Mutating a nanobody against a BspA family leucine-rich repeat protein

The target was a bacterial surface protein of the BspA leucine-rich repeat family, or possibly one domain of it: MKYTPKTKKELKTLCNDLSINLGDIDTSLITDMSQLFLNTERMNFSGIENWNVSNVEDMYSMFSDCKNFTSDLSRWNVSNVEDMRGMFYGCNSFTSDLSKWDTNKVIDMAFMFCDCNSFNADLSNWNVSNVEDMSYMFFHCKNFTSDLSRWNVSNVENMRGMFDDIPGYIKPNWCE

The starting binder was a nanobody of 112 residues: EVQLVESGGGLVQAGGSLRLSCVASGITDLDGEMAWYRQPPGNERDWVATIYYPFTLYADSVKGRFTVSRDNAKNTLYLQMNSLEPEDTATYYCWDFESKIWGQGTLVTVSS

In silico complex, binder last:
């Protein structure tokens, strides 16, 4: 690891330098990755798969509008994340297998996969019992088919637009 | 209290552009969810676009042609409408999701 940023500002500076391979960055000290790649010019995310995100608490809009983002995040430890609002908003090519993510601390998933046209991971086993906002979470997820009927949504206060414009998708019984 | 006033409507030829404005007063959450709707003559109101900072959403019929934006310094929500078609003819309304308040609307007429 060539770089060990201690702050979000230092990490963002490194990520905005397109000459830096993301795999050279030790992210273990970072707790806030909100908006890290929002409006990025970066096209190559190679190495991000190996980031240590185990101390991250905030991933708000982390990859928002990263239309070419295709990295495999299946091995990420997201167990401390509380905010995933808009994390993959507009990630048209994103297809990563997120089925094993530990989402038990997440409070906000609004817009998380909004406009993720290629996304179709199996999310049936996610623990969403602490989530309070799922508005627009899968809006325009044209290929999404995961069966969410067993989700515990008892704390969700906003589901507006959650499954709008998904061709042929059968909403869970708990969705009004 | 919350008050919304739309303006910028008018008559335009197909292929033309208009920019609608919605001046909002009494809004306390400047990043809150707001939307544009439209009511074609003799029809119900249809959703057009939503802004919920930093996210924007568009109906399929306007995606790529319309852009919603917000200038918080002016308390103003905008709808930039490009490549207008006769089917875009409607009274356009802004909507605030928190207060559940409509503006009075601004008429857009697109001639062929």
């Amino acid at each position: 690891m060539k770089y060990t940023p201690k702050t979000k500002k230092e990490l963002k500076t490194l990520c905005n330098d397109l000459s830096i391979n993301l795999g050279d960055i030790d992210t273990s000290l970072i707790t806030d990755m909100s908006q890290l790649f929002l409006n990025t010019e970066r096209m190559n995310f190679s190495g991000i798969e190996n980031w240590n995100v185990s101390n991250v608490e905030d991933m708000y809009s982390m990859f928002s509008d990263c239309k070419n983002f295709t990295s495999d995040l299946s091995r990420w430890n997201v167990s401390n994340v509380e905010d995933m609002r808009g994390m993959f908003y507009g990630c048209n090519s994103f297809t990563s297998d997120l089925s094993k993510w530990d989402t038990n601390k997440v409070i906000d998933m609004a817009f998380m996969f909004c406009d993720c046209n290629s996304f179709n991971a199996d999310l049936s086993n996610w623990n969403v019992s602490n989530v309070e906002d799922m508005s627009y979470m899968f809006f325009h997820c044209k290929n999404f088919t995961s069966d969410l009927s067993r989700w515990n949504v008892s704390n969700v206060e906003n589901m507006r637009g959650m499954f709008d414009d998904i061709p042929g998708y059968i909403k869970p019984n708990w969705c009004e | 209290e919350v008050q919304l006033v739309e303006s910028g409507g008018g008559l335009v030829q197909a292929g033309g552009s208009l920019r609608l404005s919605c001046v909002a007063s009494g809004i306390t959450d400047l990043d809150g969810e707001m939307a544009w709707y439209r009511q074609p003559p003799g029809n119900e109101r249809d959703w057009v676009a939503t802004i919920y900072y930093p996210f924007t959403l568009y109906a399929d019929s306007v995606k790529g042609r319309f852009t919603v934006s917000r200038d918080n310094a002016k308390n103003t929500l905008y709808l930039q409408m490009n490549s207008l078609e006769p089917e875009d003819t409607a009274t356009y309304y802004c909507w605030d999701f928190e207060s559940k308040i409509w503006g009075q609307g601004t008429l857009v007429t697109v001639s062929s």

Residues are numbered sequentially along each chain, not by an antibody scheme. All structures and outcomes here were computed, and no binding was measured.

The starting design sat against the target's loops. In its CDR2, Phe55 lay against target Arg85, Gly86, Tyr89 and Phe111, Tyr52 touched Phe111, Leu57 covered Phe111, Tyr136 and Phe139, and the Thr56 backbone hydrogen-bonded to Tyr89. Glu33 in CDR1 packed against and hydrogen-bonded to target Tyr136 and formed a salt bridge with Arg160, which Phe97 in CDR3 also touched. From the framework, Trp47 met target Phe139, Lys63 paired with Asp115, and Asp60 engaged His140 and Lys142 while lying near the like charge of Asp165. This design served as the first lead.

1. The Met34Leu + Leu57Ile + Ser99Asn variant was predicted to bind more tightly than the starting design. Binder positions 34 in CDR1 and 99 in CDR3 made no lasting target contact before or after. Ile57, which branches closer to the backbone than leucine, kept target Tyr136 and Phe139 but left Phe111. Nearby, binder Thr50 reached Tyr136 and Phe55 reached Tyr60. The loop may have settled more snugly, though no single mutation could be credited. All three were carried forward in the current lead.

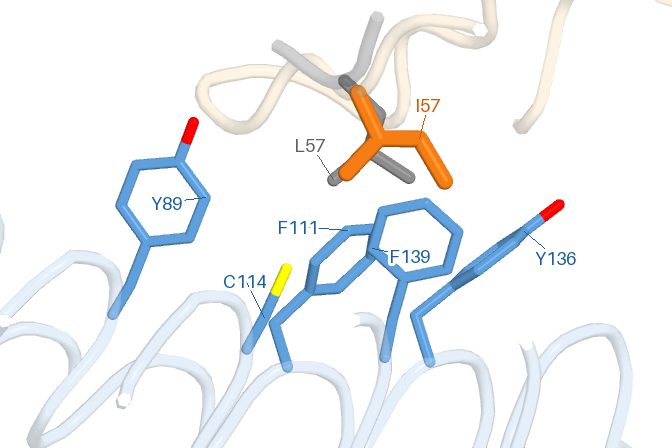
Leu57Ile near target Phe111, Tyr136 and Phe139, with the old side chain gray, the new one orange and target residues blue, as in all close-ups. Throughout, dashed lines are the polar contacts of just the one model drawn; the discussion ignores those that don't recur across predictions.

2. Assuming the binder acquired Glu33Ile + Thr50Val + Phe55Tyr + Ile57Tyr, the complex was expected to be far less stable. No reliable pose emerged, so the new contacts were unknown. Isoleucine could not supply Glu33's salt bridge to target Arg160 or its hydrogen bonds to Tyr136 and Asn158, and the tyrosines may have crowded CDR2. The lead was kept.

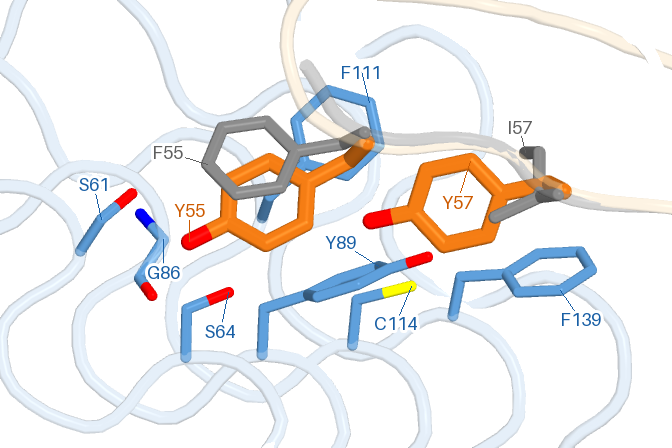
Phe55Tyr and Ile57Tyr, laid onto the lead's pose, near target Tyr89, Phe111 and Phe139.

3. Once Glu33Asp + Thr50Trp + Phe55Trp + Ile57Phe was introduced, the nanobody became a much weaker binder in the prediction. Again the pose was uncertain. The charge at binder position 33 survived on a shorter side chain, while three CDR2 residues that had rested against target aromatics all grew. Crowding was a plausible but unproven cause, and the mutations were dropped.

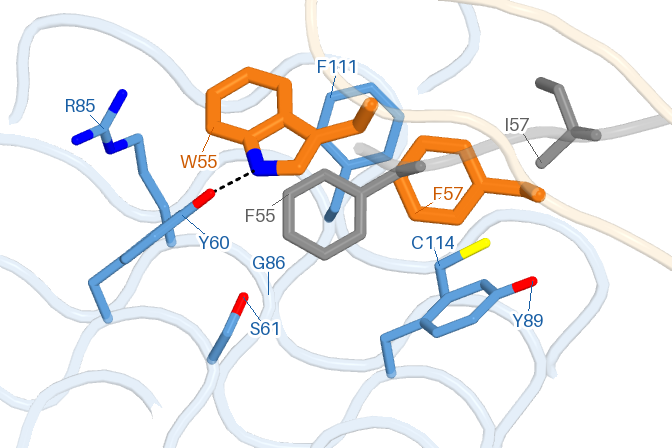
Phe55Trp and Ile57Phe near target Tyr60, Arg85, Tyr89 and Phe111.

4. The predicted binding outcome for Tyr52Phe, compared with the current lead, was a wash. This CDR2 ring lay against target Arg85 and Phe111 with or without its hydroxyl, suggesting that the ring did the work at this stage. Tyr52 stayed.

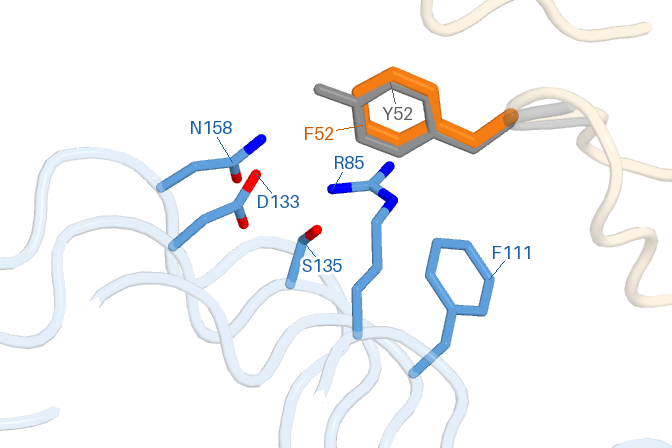
Tyr52Phe near target Arg85, Phe111 and Asp133.

5. Pro54Gly + Thr56Arg + Phe97Tyr + Lys100Gly on the binder sent predicted binding up. The mutated positions themselves behaved as before: 54 grazed target Tyr60, 56 kept its backbone hydrogen bond to Tyr89, 97 rested on Arg160, and 100 in CDR3 had no stable contact. However, binder Tyr52 gained a hydrogen bond to target Asp133, and Tyr53 came to lie against Arg85. Replacing rigid proline with glycine may have let CDR2 adjust, but that change was not isolated. This variant became the current lead.

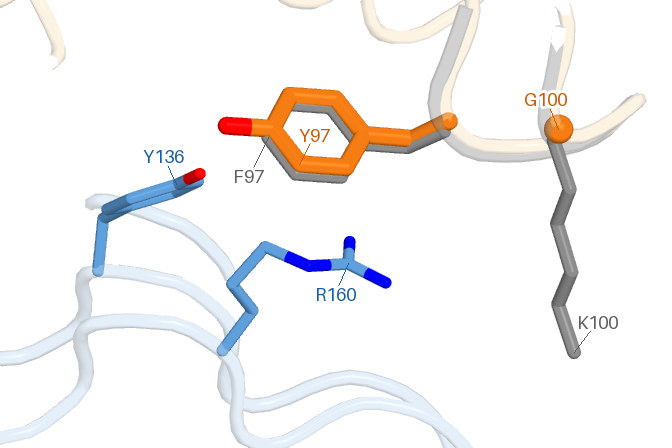
Phe97Tyr and Lys100Gly, with target Tyr136 and Arg160.

6. With Tyr53Arg + Ile57Leu + Tyr97Gln + Gly100Lys, the modelled association seemed to hold. Binder Arg53 formed salt bridges with target Asp108 and Asp133, but lay against the similarly charged Arg85. Leu57 regained Phe111, Gln97 still touched Arg160, and Lys100 found no partner. Binder Tyr52 traded its Asp133 bond for packing on Tyr136, and Asp60 paired with Lys142, while Glu33 and Thr50 lost some packing. Gains and losses apparently cancelled, and the lead was unchanged.

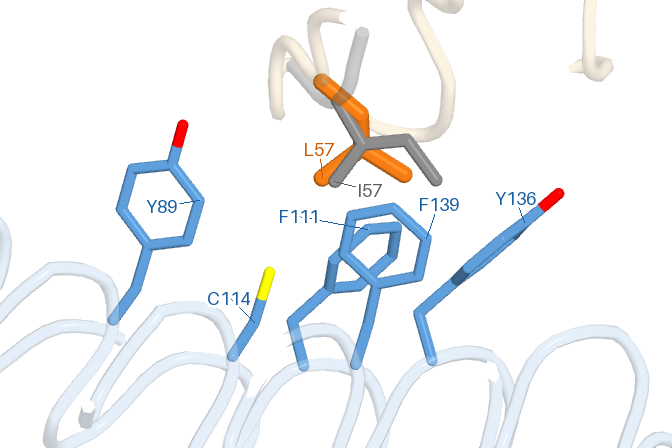
Ile57Leu near target Phe111, Tyr136 and Phe139.

7. Taken alone, the Phe55Glu variant was predicted to bind less tightly than the current lead. The binder's ring had nestled among target Tyr60, Arg85, Gly86, Tyr89 and Phe111. Glutamate made a salt bridge with Arg85 and a hydrogen bond to Ser61, but packed only against Phe111. Those polar contacts apparently did not repay the loss of a broad, water-excluding surface, so Phe55 remained.

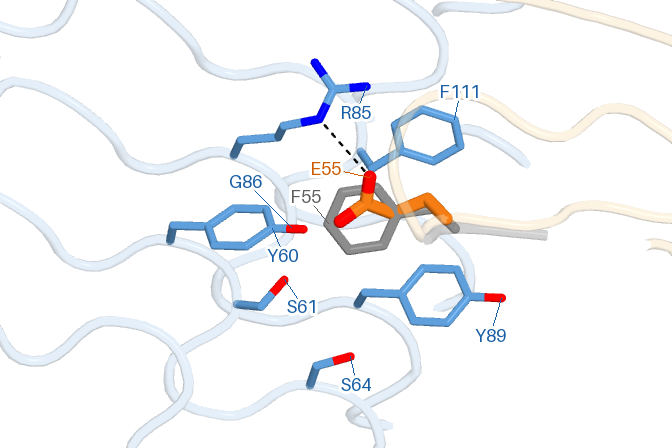
Phe55Glu near target Tyr60, Ser61, Arg85, Tyr89 and Phe111.

8. With the binder carrying Tyr58Gln, the complex was expected to be about as stable as before. Both side chains at this CDR2 position merely brushed target Phe139, so there was probably little to lose by removing the ring. The mutation was not adopted.

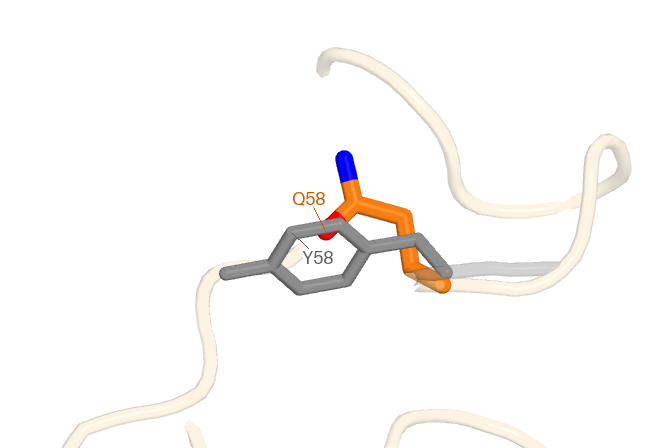
Tyr58Gln, with no target residue close enough to be drawn.

9. Once Arg56Ile was introduced, predicted binding was neither tighter nor weaker. Binder position 56 held target Tyr89 through its backbone, which likely explained why a charged and a hydrophobic side chain served equally. Binder Tyr53 picked up hydrogen bonds to Tyr60 and Asp133 and packing against Ala110, without net benefit. Arg56 was retained.

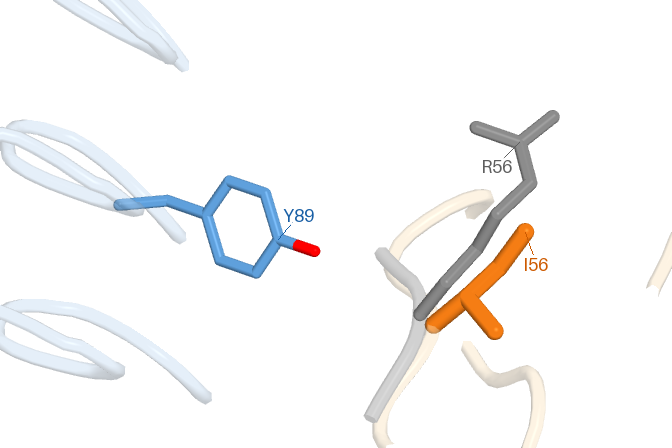
Arg56Ile beside target Tyr89.

10. The computed binding outcome for Thr50Ile + Tyr52Phe + Tyr53Ile + Tyr97Asp was a large loss, and the pose shifted. Binder Ile50 still met target Tyr136. Phe52 touched Arg85 and Phe111 but could not hydrogen-bond to Asp133, and Ile53 left Arg85, only skimming Gln35 and Tyr60. Asp97 replaced packing against Arg160 with a salt bridge, which did not rescue the variant. The loss could not be assigned to one mutation, and none was kept.

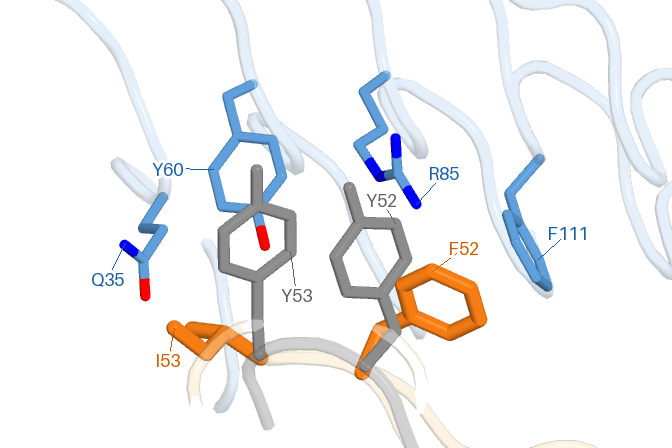
Tyr52Phe and Tyr53Ile near target Gln35, Tyr60, Arg85 and Phe111, with the old binder laid onto the new pose.

11. Thr50Tyr + Gly54Ser + Tyr58Gln on the binder sent predicted binding sharply down. Binder Tyr50 reached target Phe111 as well as Tyr136, and Tyr53 gained a hydrogen bond to Arg85. Ser54 still grazed Tyr60, and Gln58 drifted from Phe139. Meanwhile, binder Glu33 lost its hydrogen bond to Tyr136 and its packing against Tyr136 and Arg160. Since Tyr58Gln alone had been neutral, suspicion fell on the other mutations, especially a ring at 50 that may have displaced Glu33. The lead stood.

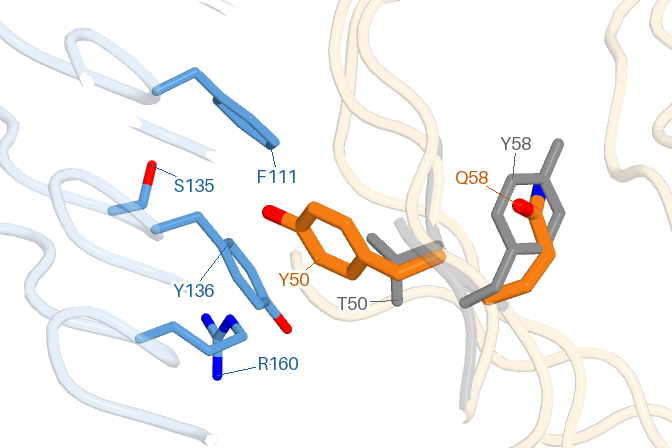
Thr50Tyr and Tyr58Gln, with target Phe111, Tyr136 and Arg160.

12. With Glu33Asp + Tyr52Ile + Tyr53Trp, the modelled association seemed to deteriorate. The binder's shorter Asp33 kept the salt bridge to target Arg160 but no longer reached Tyr136, which Thr50 also left. Ile52 touched Phe111 and Tyr136 but gave up the Asp133 hydrogen bond. Trp53 spread over Arg85, Ala110 and Phe111, apparently without making up for these losses. The variant was set aside.

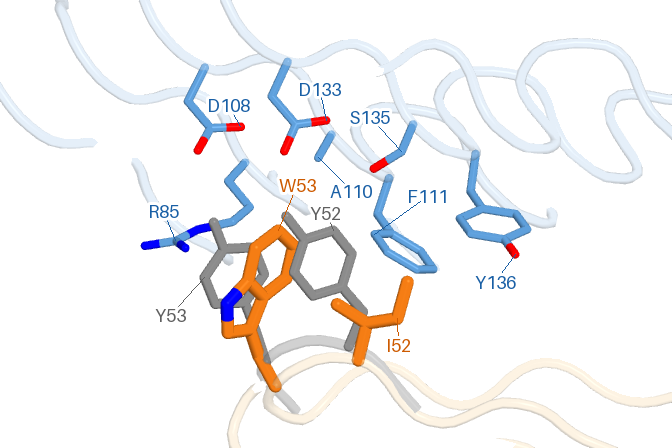
Tyr52Ile and Tyr53Trp near target Arg85, Ala110, Phe111, Asp133 and Tyr136.

13. Taken alone, the Tyr53Leu variant was predicted to bind more tightly than the current lead. Leucine kept this CDR2 position against target Arg85 and added Phe111. The neighboring binder Tyr52 exchanged its Asp133 hydrogen bond for one to Asn158 and now lay against Tyr136 and Arg160 too, although Glu33 lost packing on Arg160 and Thr50 on Tyr136. The compact hydrophobic side chain may have both suited Phe111 and allowed Tyr52 a better seat. This variant became the current lead.

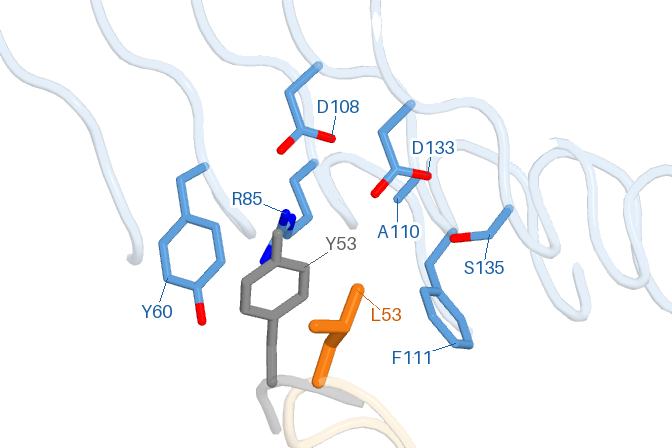
Tyr53Leu near target Arg85, Ala110 and Phe111.

14. Assuming the binder acquired Tyr52Arg + Arg56Lys + Glu98Phe, the complex was expected to be less stable. Binder Arg52 still touched target Phe111, paired with Asp133 and hydrogen-bonded to Ser135, but lost Tyr136 and Asn158 and brought positive charge near Arg160. In CDR3, Phe98 gave up the salt bridge that Glu98 had made with that same arginine. Lys56 preserved the backbone bond to Tyr89, while Leu53 lost its packing. A poorer charge match around Arg160 probably contributed, and the lead was kept.

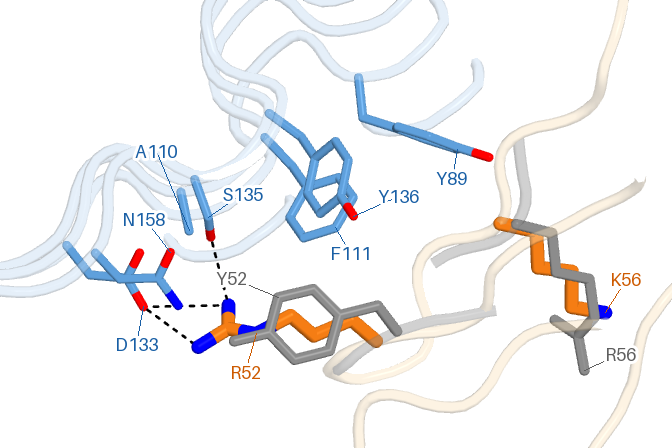
Tyr52Arg and Arg56Lys near target Tyr89, Phe111, Asp133 and Ser135.

15. Once Tyr52Leu + Arg56Leu + Tyr58His + Tyr97Trp was introduced, the nanobody became a far weaker binder in the prediction. Binder Leu52 held target Phe111 and Tyr136 but not Asn158 or Arg160, and Leu53 again came away from Arg85 and Phe111. Leu56 and Trp97 kept their predecessors' contacts, and His58 lost only a glancing touch on His140. The contacts thus pointed toward position 52, without proving it. Nothing was carried forward.

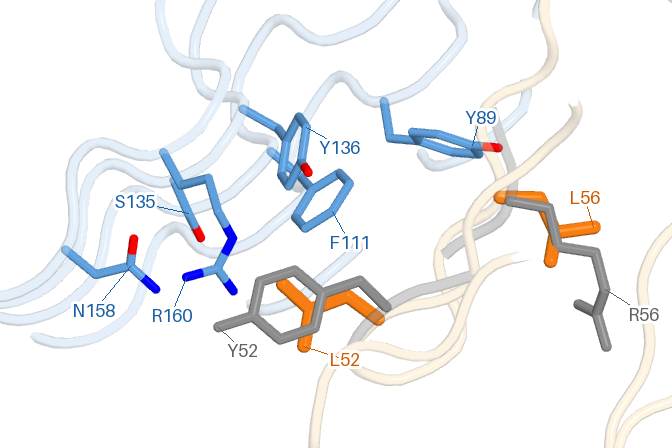
Tyr52Leu and Arg56Leu near target Tyr89, Phe111, Tyr136, Asn158 and Arg160.

16. The predicted binding outcome for Tyr52Arg + Phe55Trp + Ile57His + Tyr97His was a heavy loss. No dependable pose was found, so contacts could not explain it. The variant altered much of the binder's hydrophobic face at once, including the residues covering target Phe111, Tyr136 and Phe139, and it was discarded.

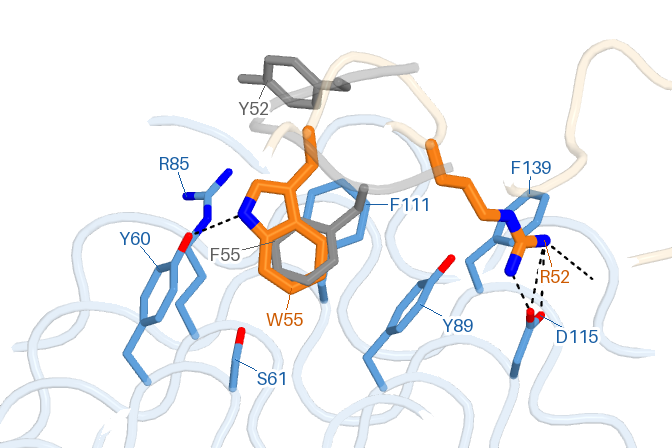
Tyr52Arg and Phe55Trp near target Tyr60, Arg85, Tyr89 and Phe111.

17. Tyr52Leu on the binder sent predicted binding steeply down. Leucine touched only target Phe111, losing the tyrosine's packing against Tyr136 and Arg160 and its hydrogen bond to Asn158. Binder Leu53 also left Phe111 and Glu98 lost its salt bridge, although Trp95 gained contact with Arg160. Given that phenylalanine had been tolerated in an earlier lead, the ring seemed important both for its own reach and for supporting other contacts. Tyr52 stayed.

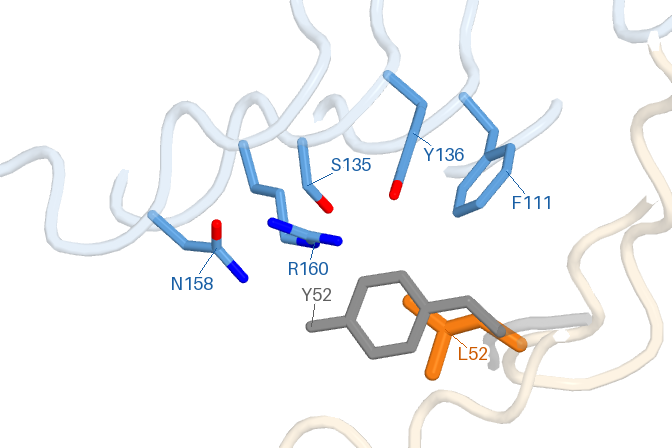
Tyr52Leu near target Phe111, Tyr136, Asn158 and Arg160.

18. With Phe55Leu, the modelled association seemed to deteriorate greatly. Leucine retained target Tyr89 and Phe111 but not Tyr60, Arg85 or Gly86, and binder Tyr52 slipped off Arg160. Hydrophobic character alone was apparently insufficient: like glutamate, leucine covered less of this patch than the flat ring, and it offered no polar contacts in return. Phe55 was kept.

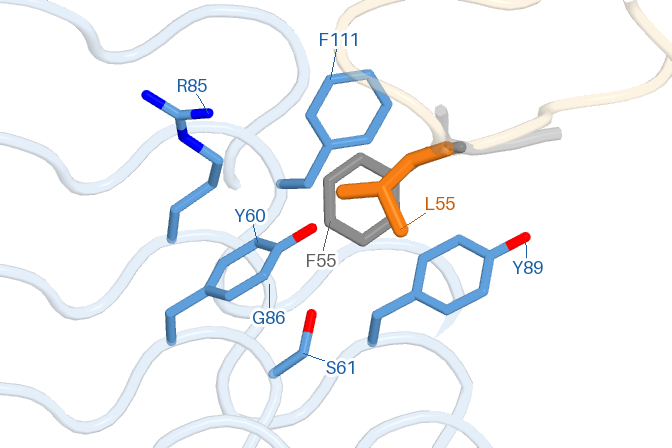
Phe55Leu near target Tyr60, Arg85, Gly86, Tyr89 and Phe111.

The best design overall was variant 13, carrying Met34Leu + Tyr53Leu + Pro54Gly + Thr56Arg + Leu57Ile + Phe97Tyr + Ser99Asn + Lys100Gly. Its interface was modelled with confidence, and it was predicted to bind far better than the starting design: EVQLVESGGGLVQAGGSLRLSCVASGITDLDGELAWYRQPPGNERDWVATIYLGFRIYADSVKGRFTVSRDNAKNTLYLQMNSLEPEDTATYYCWDYENGIWGQGTLVTVSS

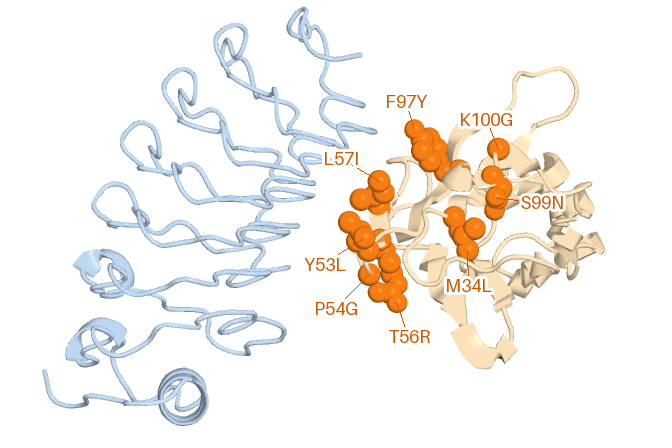
The whole final complex, with the target pale blue, the binder pale orange and side chains that differ from the start as orange spheres.

Overall, the predictions favored a binder whose CDR2 closely covered the target's aromatic residues. The clearest preferences were phenylalanine at binder position 55, against target Tyr60, Arg85, Gly86, Tyr89 and Phe111; an aromatic ring at 52, where tyrosine spanned Phe111, Tyr136 and Arg160 and bonded to Asn158; and leucine at 53, against Arg85 and Phe111. A branched hydrophobic residue at 57 suited Tyr136 and Phe139.

Around this core, the favored design met target Arg160 with the acidic Glu33 and Glu98 and the ring of Tyr97, though these were never tested singly. Framework Trp47, Asp60 and Lys63 kept contacts with Phe139, Lys142 and Asp115 and were never varied. Binder positions 56 and 58 tolerated quite different side chains.

The predictions argued against replacing the rings at 52 or 55 with nonaromatic residues, even to gain a salt bridge. Less certainly, because these mutations came in groups, they disfavored bulky residues at 50, tyrosine or tryptophan at 55, rings at 57, shortening or neutralizing Glu33, and making the binder more positive near target Arg160.